# Designing a nanobody against a DUF995 protein

The target is a DUF995 domain-containing protein from Gemmobacter tilapiae.

Target sequence: MVLASPVLAQETPLTIEEFDALVTGRKMDHFNWGQSDPYGAEVYLPNRTVRWAFTADECVDGTYYERDGAICFNYEGRMGEICWHYWRDGADSLTGRPTSDPADSLLYQMRPSTQKLACLGPDVGV

Starting nanobody, numbered sequentially along the chain: EVQLVESGGGLVQAGGSLRLSCVASGISVSRAVLAWYRQPPGNERDWVATIMGGITMYADSVKGRFTVSRDNAKNTLYLQMNSLEPEDTATYYCWDVARKIWGQGTLVTVSS

Co-folded model of the target and the binder:
């Protein structure tokens, strides 16, 4: 029996349309591989806009778009562009790898969050 | 109340190594999005690296030579700089993306 490996899950990455369908209207906790505590959360808003929550009261806004088969994020606050490849991980979850990471590096895991995003406005995902 | 304090700068010969520290207070480095910038003499601040969660990103000019890491117990962000070149001479700053706060900077001089 082979345990699931980040390297073994590397088929064709999701398109931006497939990514939209999975994440829009949701809040997703982000995890380092195998960790049970998330390192952060992102809410995915309409029109490919996002908000990353650092603390209960502090967020940064961003957008995402496709470039060269990757899904790239640009956030306010002078932090450079980050591009990802994503893969479906079950019905409502994802794995991902930044395009700047080696192809054999560990994946990140993203799962739906039940926690309220505390920054601004009401919950997303009616 | 949030403060970022850089240290570890100094004079180093080309080919050498140096580790910079950014000690944070008022935030947790484990959850923050933090970046290193550098300002060469007479130039604008240039992006060097960013850490967000477990993800690190690097400017092309430093990939393979610089490494960002952190020590959550000490609430400290590090920049390990290897294979230094004279072009790396700059004041290096820690930046908190969400709070838009700079540290005071630490000067790195790389002599040929």
């Amino acid at each position: 029996m082979v345990l699931a490996s980040p390297v073994l899950a590397q088929e064709t990455p999701l398109t931006i349309e497939e990514f939209d369908a999975l994440v829009t209207g949701r809040k997703m906790d982000h995890f380092n591989w195998g960790q049970s505590d998330p390192y952060g959360a992102e809410v995915y808003l309409p029109n490919r806009t996002v908000r990353w929550a650092f603390t209960a009261d502090e967020c940064v806004d961003g957008t995402y778009y496709e470039r060269d088969g990757a899904i790239c994020f640009n956030y306010e606050g002078r932090m450079g562009e980050i591009c990802w490849h994503y893969w479906r991980d079950g019905a409502d979850s994802l794995t991902g790898r930044p395009t700047s990471d080696p192809a054999d590096s560990l994946l990140y895991q993203m799962r739906p969050s039940t926690q309220k995003l505390a920054c601004l406005g009401p919950d997303v995902g009616v | 109340e949030v403060q970022l304090v850089e240290s570890g700068g100094g004079l180093v010969q080309a080919g050498g190594s140096l580790r910079l520290s950014c000690v944070a207070s008022g935030i947790s480095v484990s959850r923050a999005v933090l970046a290193w910038y550098r300002q060469p003499p007479g130039n604008e601040r240039d992006w060097v690296a960013t850490i967000m969660g477990g993800i690190t990103m690097y400017a092309d000019s430093v990939k393979g030579r610089f490494t960002v890491s952190r020590d959550n117990a000490k609430n400290t962000l590090y920049l390990q700089m290897n294979s230094l070149e004279p072009e790396d001479t700059a004041t290096y700053y820690c930046w908190d993306v969400a709070r838009k706060i700079w540290g005071q900077g630490t000067l790195v001089t790389v002599s040929s």

All structures and binding effects described here are computed predictions, and none has been measured.

1. Q: What happens when S30D, R31N, G54D and V97I go into the starting nanobody? A: The mutant is expected to reduce affinity, and its pose is uncertain. In the starting design, the backbone of G54 hydrogen-bonds to target Y108, V97 rests on target M79, R31 grazes target F54 and S30 makes no lasting contact. Aspartate may fit poorly where glycine approaches the target, but the replacements cannot be judged separately. The starting design remains the template.

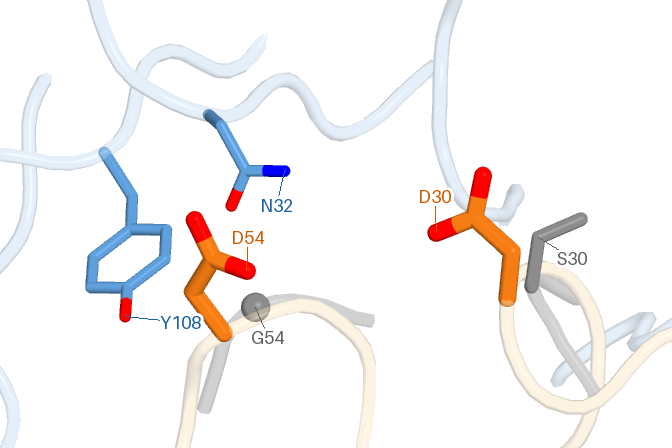
G54D and S30D are shown with target N32 and Y108, with old side chains in gray, new ones in orange and target residues in blue. Here and below, any dashes link polar atoms that lie close in one sampled model; some don't hold up in repeat predictions, and the text doesn't count them.

2. Q: What does V33I do in CDR1? A: It is predicted to boost binding. Valine lies against target F54 and M79, while isoleucine keeps M79 and trades F54 for W52 and V60. The extra carbon probably lets the side chain reach further into this hydrophobic patch. This mutant becomes the template.

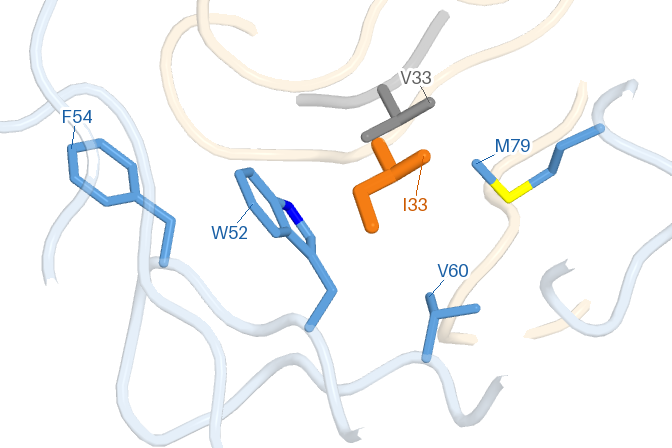
V33I is shown with target W52, F54, V60 and M79.

3. Q: How does the template take S30G, T50R, R99S and I101Q? A: Predicted binding drops sharply, and the mutant cannot be placed reliably. The template's T50 sits against target M79 and its R99 forms a salt bridge with target E58, while S30 and I101 have no regular partners. Serine cannot make that salt bridge, and arginine at 50 may crowd the methionine, so either could contribute. The template is unchanged.

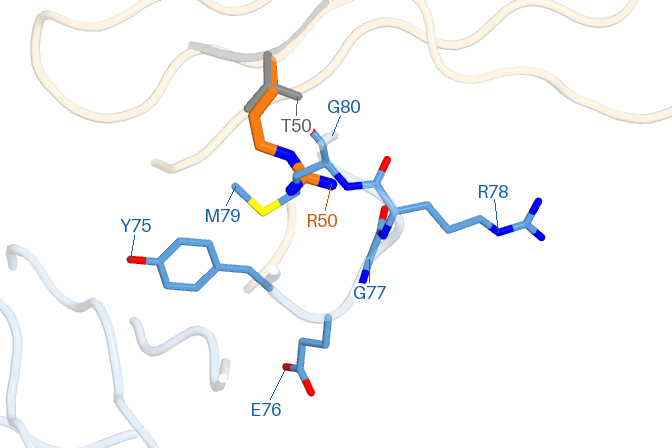
T50R, overlaid on the template's pose, is shown with target residues Y75 through G80.

4. Q: What comes of combining V29I, I55A, M57F and A98P? A: Together they are expected to enhance affinity greatly. In CDR2, I55 touches target Y39, I82 and W84, whereas alanine meets Y39 and Y108. Next to it, M57 touches target M79 and I82, whereas phenylalanine spans target I82, W84 and P98. Shrinking one side chain may make room for the other's ring, though this mutant cannot apportion the credit. Binder position 98 stays against target E58, and position 29 remains off the interface.

Elsewhere, binder I33 gains contact with target E58, and the backbones of binder G54 and Y58 gain hydrogen bonds to target N32 and S100, respectively. Binder T50 stops packing against target M79. All four replacements join V33I in the template.

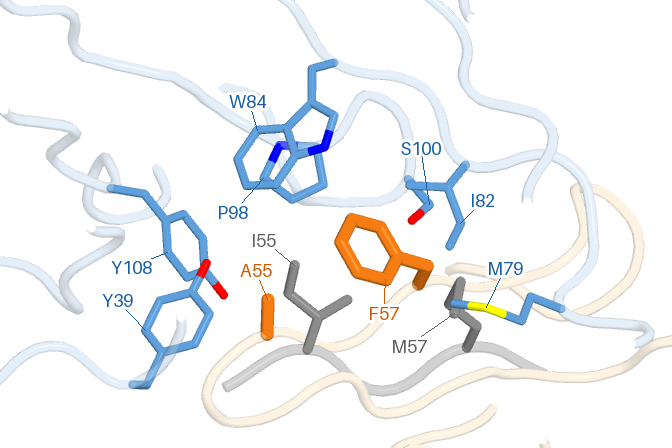
M57F and I55A are shown with target Y39, M79, I82, W84, P98, S100 and Y108.

5. Q: What is the effect of R31Y, G54L, F57L and Y58R? A: The set is predicted to diminish binding severely, leaving no dependable pose. Each replacement alters a contact residue: R31 lies along target F54 and T55, G54 bonds to target N32, F57 covers the patch around target W84, and Y58 both touches and bonds to target S100. Leucine may be a poor substitute for the flat ring at 57, but it is only one suspect. None is kept.

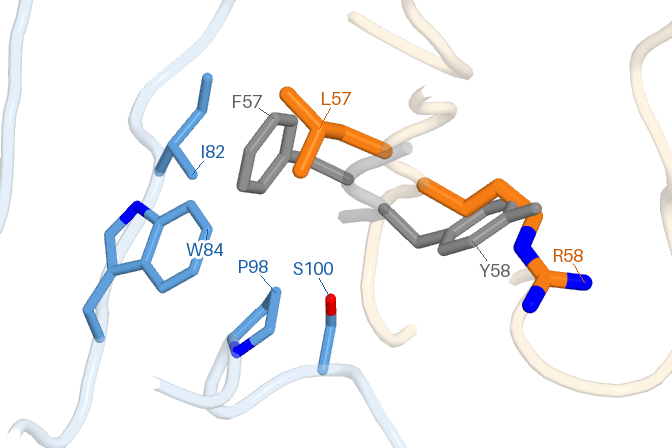
F57L and Y58R are shown with target I82, W84, P98 and S100.

6. Q: How does T50I fare by itself? A: A large reduction in affinity is expected. In the current template, T50 hydrogen-bonds to the backbone of target M79. Isoleucine touches that methionine but has no hydroxyl to make the bond. Binder I33 also loses target V60 and E58, including a backbone hydrogen bond to the latter. New contacts from binder I33 and P98 to target F54, and from binder K63 to the backbone of target T99, apparently do not compensate. T50 stays.

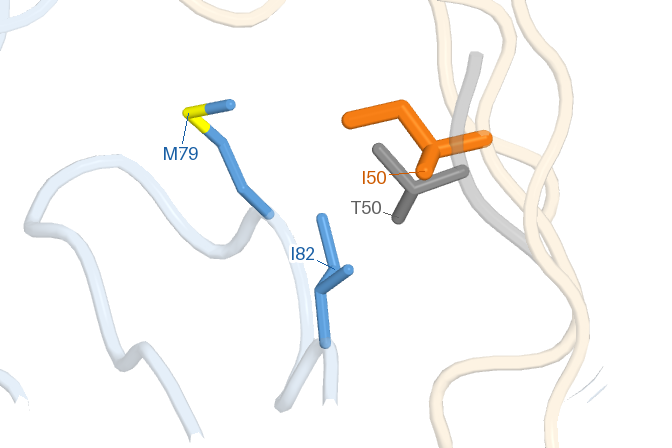
T50I is shown with target M79 and I82.

7. Q: And A32H, in CDR1? A: This replacement is predicted to diminish binding greatly. Alanine only brushes target E58, while histidine settles against target F54, as do binder I33 and P98. Meanwhile, I33 loses its packing and backbone bond with target E58, and binder W95 no longer packs against target G77. The larger side chain seems to draw the loop toward F54 at the expense of more useful contacts. The template keeps alanine.

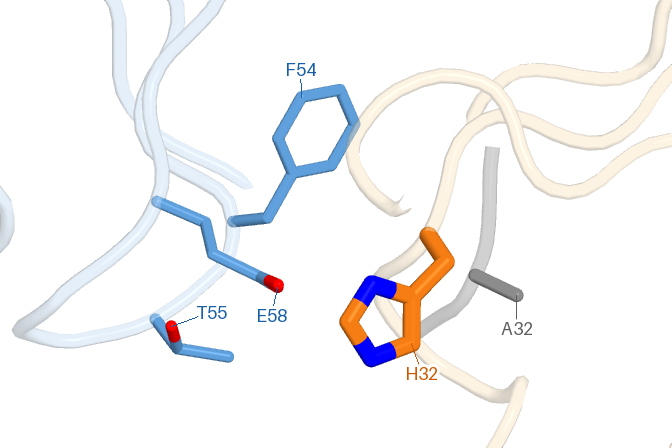
A32H is shown with target F54, T55 and E58.

8. Q: What follows from M52P in CDR2? A: Expected affinity falls steeply, and no convincing pose emerges. The binder's M52 nestles among target W52, Y75 and M79, surroundings that suit a long, flexible, nonpolar side chain. Proline probably cannot reach as far, and it may also distort the loop's backbone. Methionine is retained.

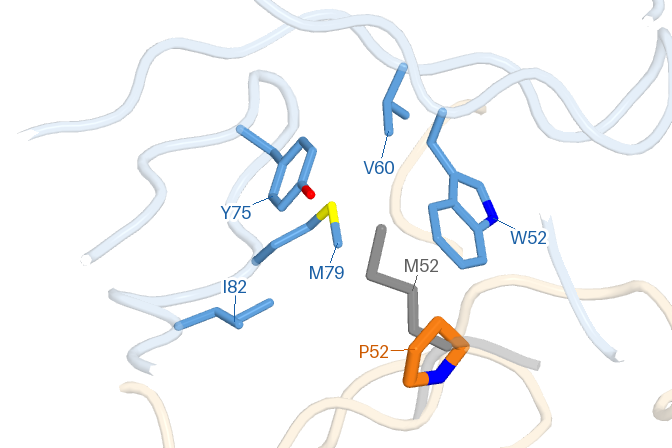
M52P, overlaid on the template's pose, is shown with target W52, V60, Y75, M79 and I82.

9. Q: Where do R31V, G54W, T56R and R99Y lead? A: The mutant is expected to reduce affinity substantially, and its pose moves. Valine at 31 gives up arginine's contacts with target F54 and T55. Tyrosine at 99 loses both the salt bridge to target E58 and a hydrogen bond to the backbone of target D57. Tryptophan at 54 keeps the backbone bond to target N32 and adds packing there, while position 56 stays peripheral. Binder I33 again leaves target E58 and V60 for F54. The weakened hold on E58 is a plausible cause, though no replacement is isolated. The template stands.

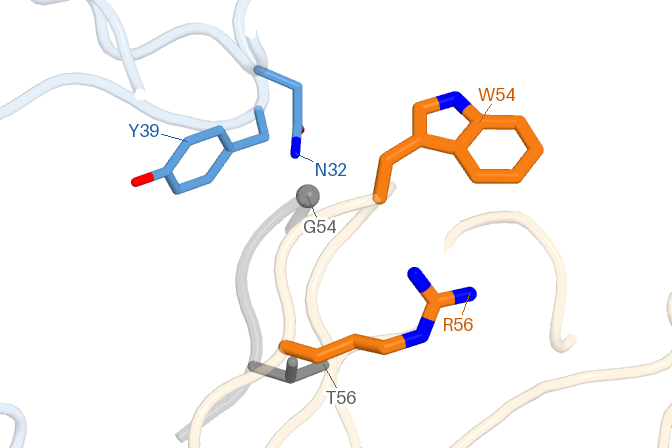
G54W and T56R are shown with target N32 and Y39.

10. Q: What do R31N, G53P, F57Y and V97M do together? A: They are predicted to diminish binding markedly, with the pose left in doubt. In the template, R31 contacts target F54 and T55, G53 skims target Y39, F57 covers the patch around target W84, and V97 fits against target G77 and M79. Proline could strain CDR2, and the longer methionine could crowd CDR3, but these are guesses. All four are dropped.

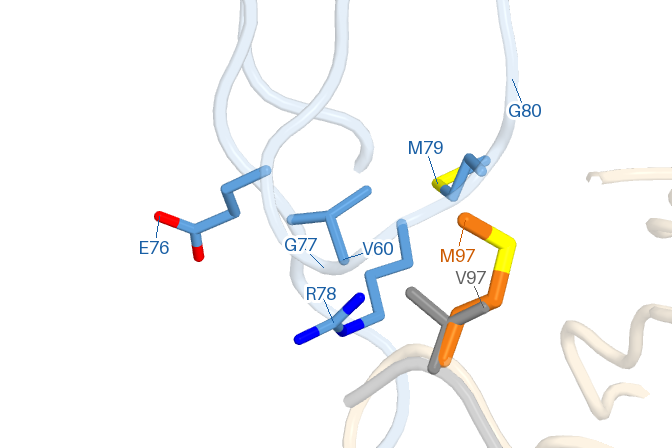
V97M, overlaid on the template's pose, is shown with target V60 and E76 through G80.

11. Q: What if F57M alone restores the original methionine? A: Predicted binding is much weaker, and the mutant has no trustworthy pose. The ring that lies across target I82, W84 and P98 is gone. Methionine serves in the earlier templates, where isoleucine occupies binder position 55, but with alanine there it may leave too much of the patch unfilled. Phenylalanine evidently matters in this template, and it stays.

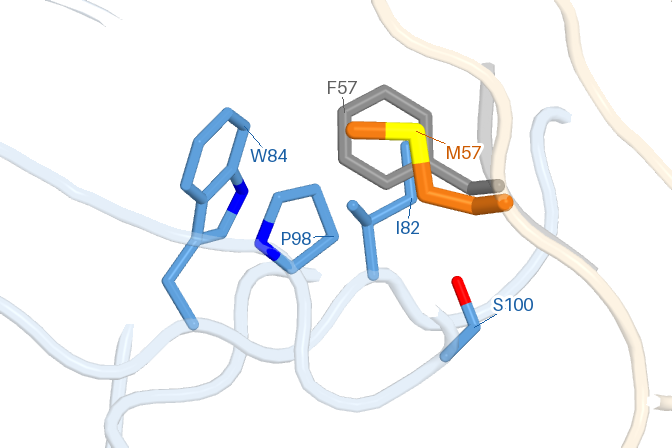
F57M is shown with target I82, W84, P98 and S100.

12. Q: How do I33N, G53I, W95Q and V97M play out? A: Affinity is expected to suffer heavily, and the placement is unreliable. Asparagine puts a polar group where I33 meets target W52, V60 and M79. Glutamine removes the ring of W95, which lies against target G77 and R78 and hydrogen-bonds to the G77 backbone. The other replacements lengthen side chains near target Y39 and M79. Lost nonpolar packing is a likely factor, although the blame cannot be divided. The template carries on unchanged.

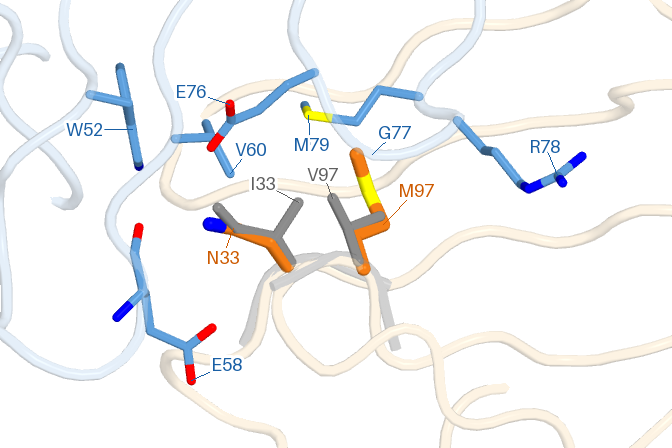
I33N and V97M, overlaid on the template's pose, are shown with target W52, E58, V60 and E76 through M79.

13. Q: What about I29V, R31N, A55L and F57M? A: This combination is predicted to diminish binding considerably and yields no clear pose. The template's I29 has no stable contact, R31 meets target F54 and T55, and A55 sits against target Y39 and Y108. Since F57M is very costly alone, it could account for the result. Leucine at 55 does not rescue it in this company, and nothing is carried forward.

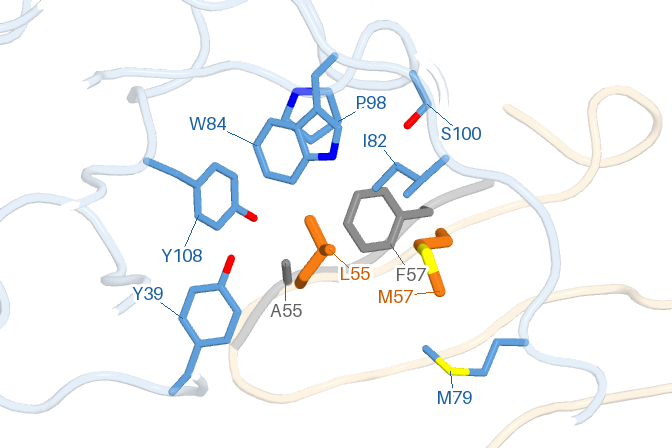
A55L and F57M are shown with target Y39, M79, I82, W84, P98, S100 and Y108.

14. Q: What does T50S change? A: It is expected to leave affinity about the same. Serine keeps threonine's hydrogen bond to the backbone of target M79, while binder P98 trades contact with target E58 for V60. Taken with T50I, this suggests that a small side chain with a hydroxyl is what counts here, and that threonine's methyl group is dispensable. The template keeps T50.

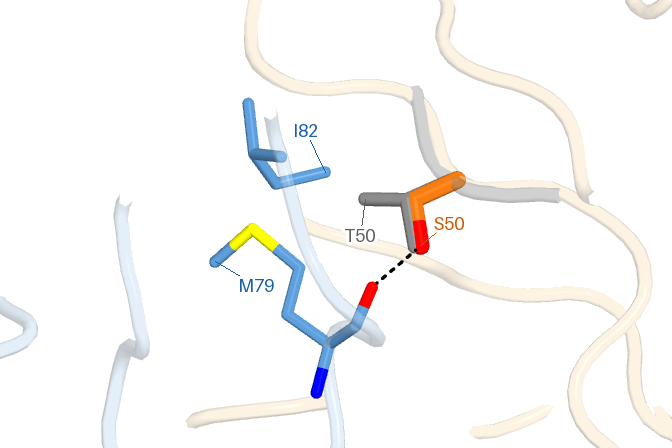
T50S is shown with target M79 and I82.

15. Q: How does a mutant with R31N, G54D, A55I and F57M compare? A: It is predicted to bind far less well, with an unresolved pose. The original I55 and M57 return in place of the pair that covers target Y39, Y108, I82, W84 and P98. The mutant also alters R31, which touches target F54 and T55, and G54, which bonds to target N32. R31N and G54D both appear in the first mutant too, but neither is tested alone, and losing F57 may be explanation enough. The template is retained.

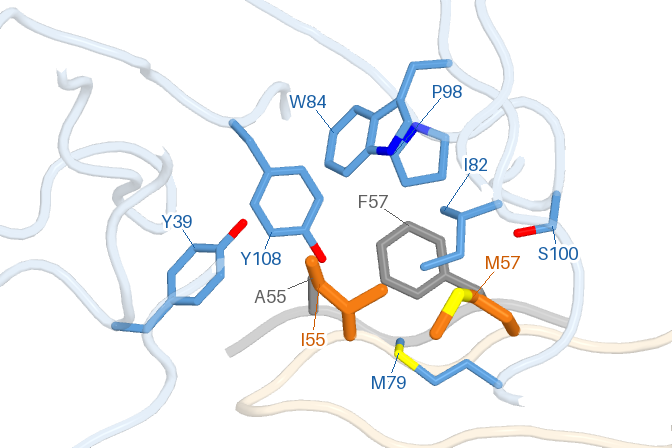
F57M and A55I are shown with target Y39, M79, I82, W84, P98, S100 and Y108.

16. Q: What is the result of F57Y on its own? A: It is expected to reduce affinity drastically, and the model finds no secure pose. Tyrosine adds only a hydroxyl to the ring that contacts target I82, W84 and P98. That group may lack room or a hydrogen-bonding partner in these nonpolar surroundings, so aromaticity alone does not seem sufficient. F57 remains.

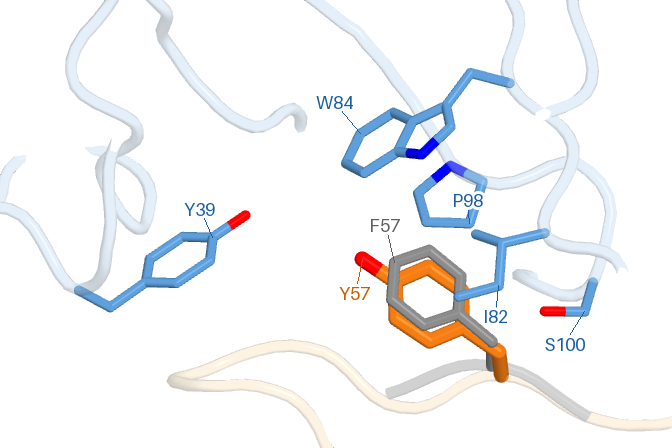
F57Y is shown with target Y39, I82, W84, P98 and S100.

The best design overall is the fourth mutant, which carries V29I, V33I, I55A, M57F and A98P. It has a confidently modelled interface and is predicted to bind far better than the starting nanobody.

Final sequence: EVQLVESGGGLVQAGGSLRLSCVASGISISRAILAWYRQPPGNERDWVATIMGGATFYADSVKGRFTVSRDNAKNTLYLQMNSLEPEDTATYYCWDVPRKIWGQGTLVTVSS

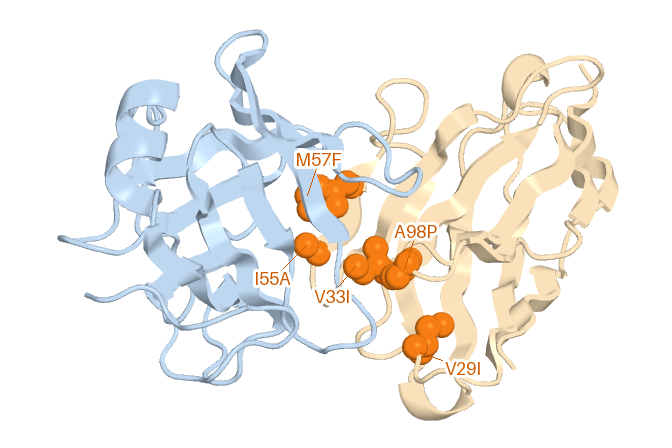
The final complex is shown with the target in pale blue, the binder in pale orange and the side chains that differ from the start as orange spheres.

What does this target want from a binder? The predictions favor closely fitted nonpolar side chains: isoleucine at binder position 33 against target W52, V60 and M79, methionine at 52 against target W52, Y75 and M79, and phenylalanine at 57 against target I82, W84 and P98. Alanine at 55 accompanies that ring, although its own contribution is untested. Position 50 favors threonine or serine, which can bond to the backbone of target M79.

Around this core, the model holds target E58 with the backbone of binder I33 and a salt bridge from R99. Binder Y37, W47, W95, V97 and W102 gather around the target loop from G77 to G80, R31 lies against target F54 and T55, and the backbones of G54 and Y58 bond to target N32 and S100. These contacts look worth preserving, though none of these positions except 33 is tested alone.

The predictions argue against histidine at binder position 32, isoleucine at 50, proline at 52, and methionine or tyrosine at 57 in this template. They also suggest caution with any change that pulls binder I33 away from target E58 and toward target F54.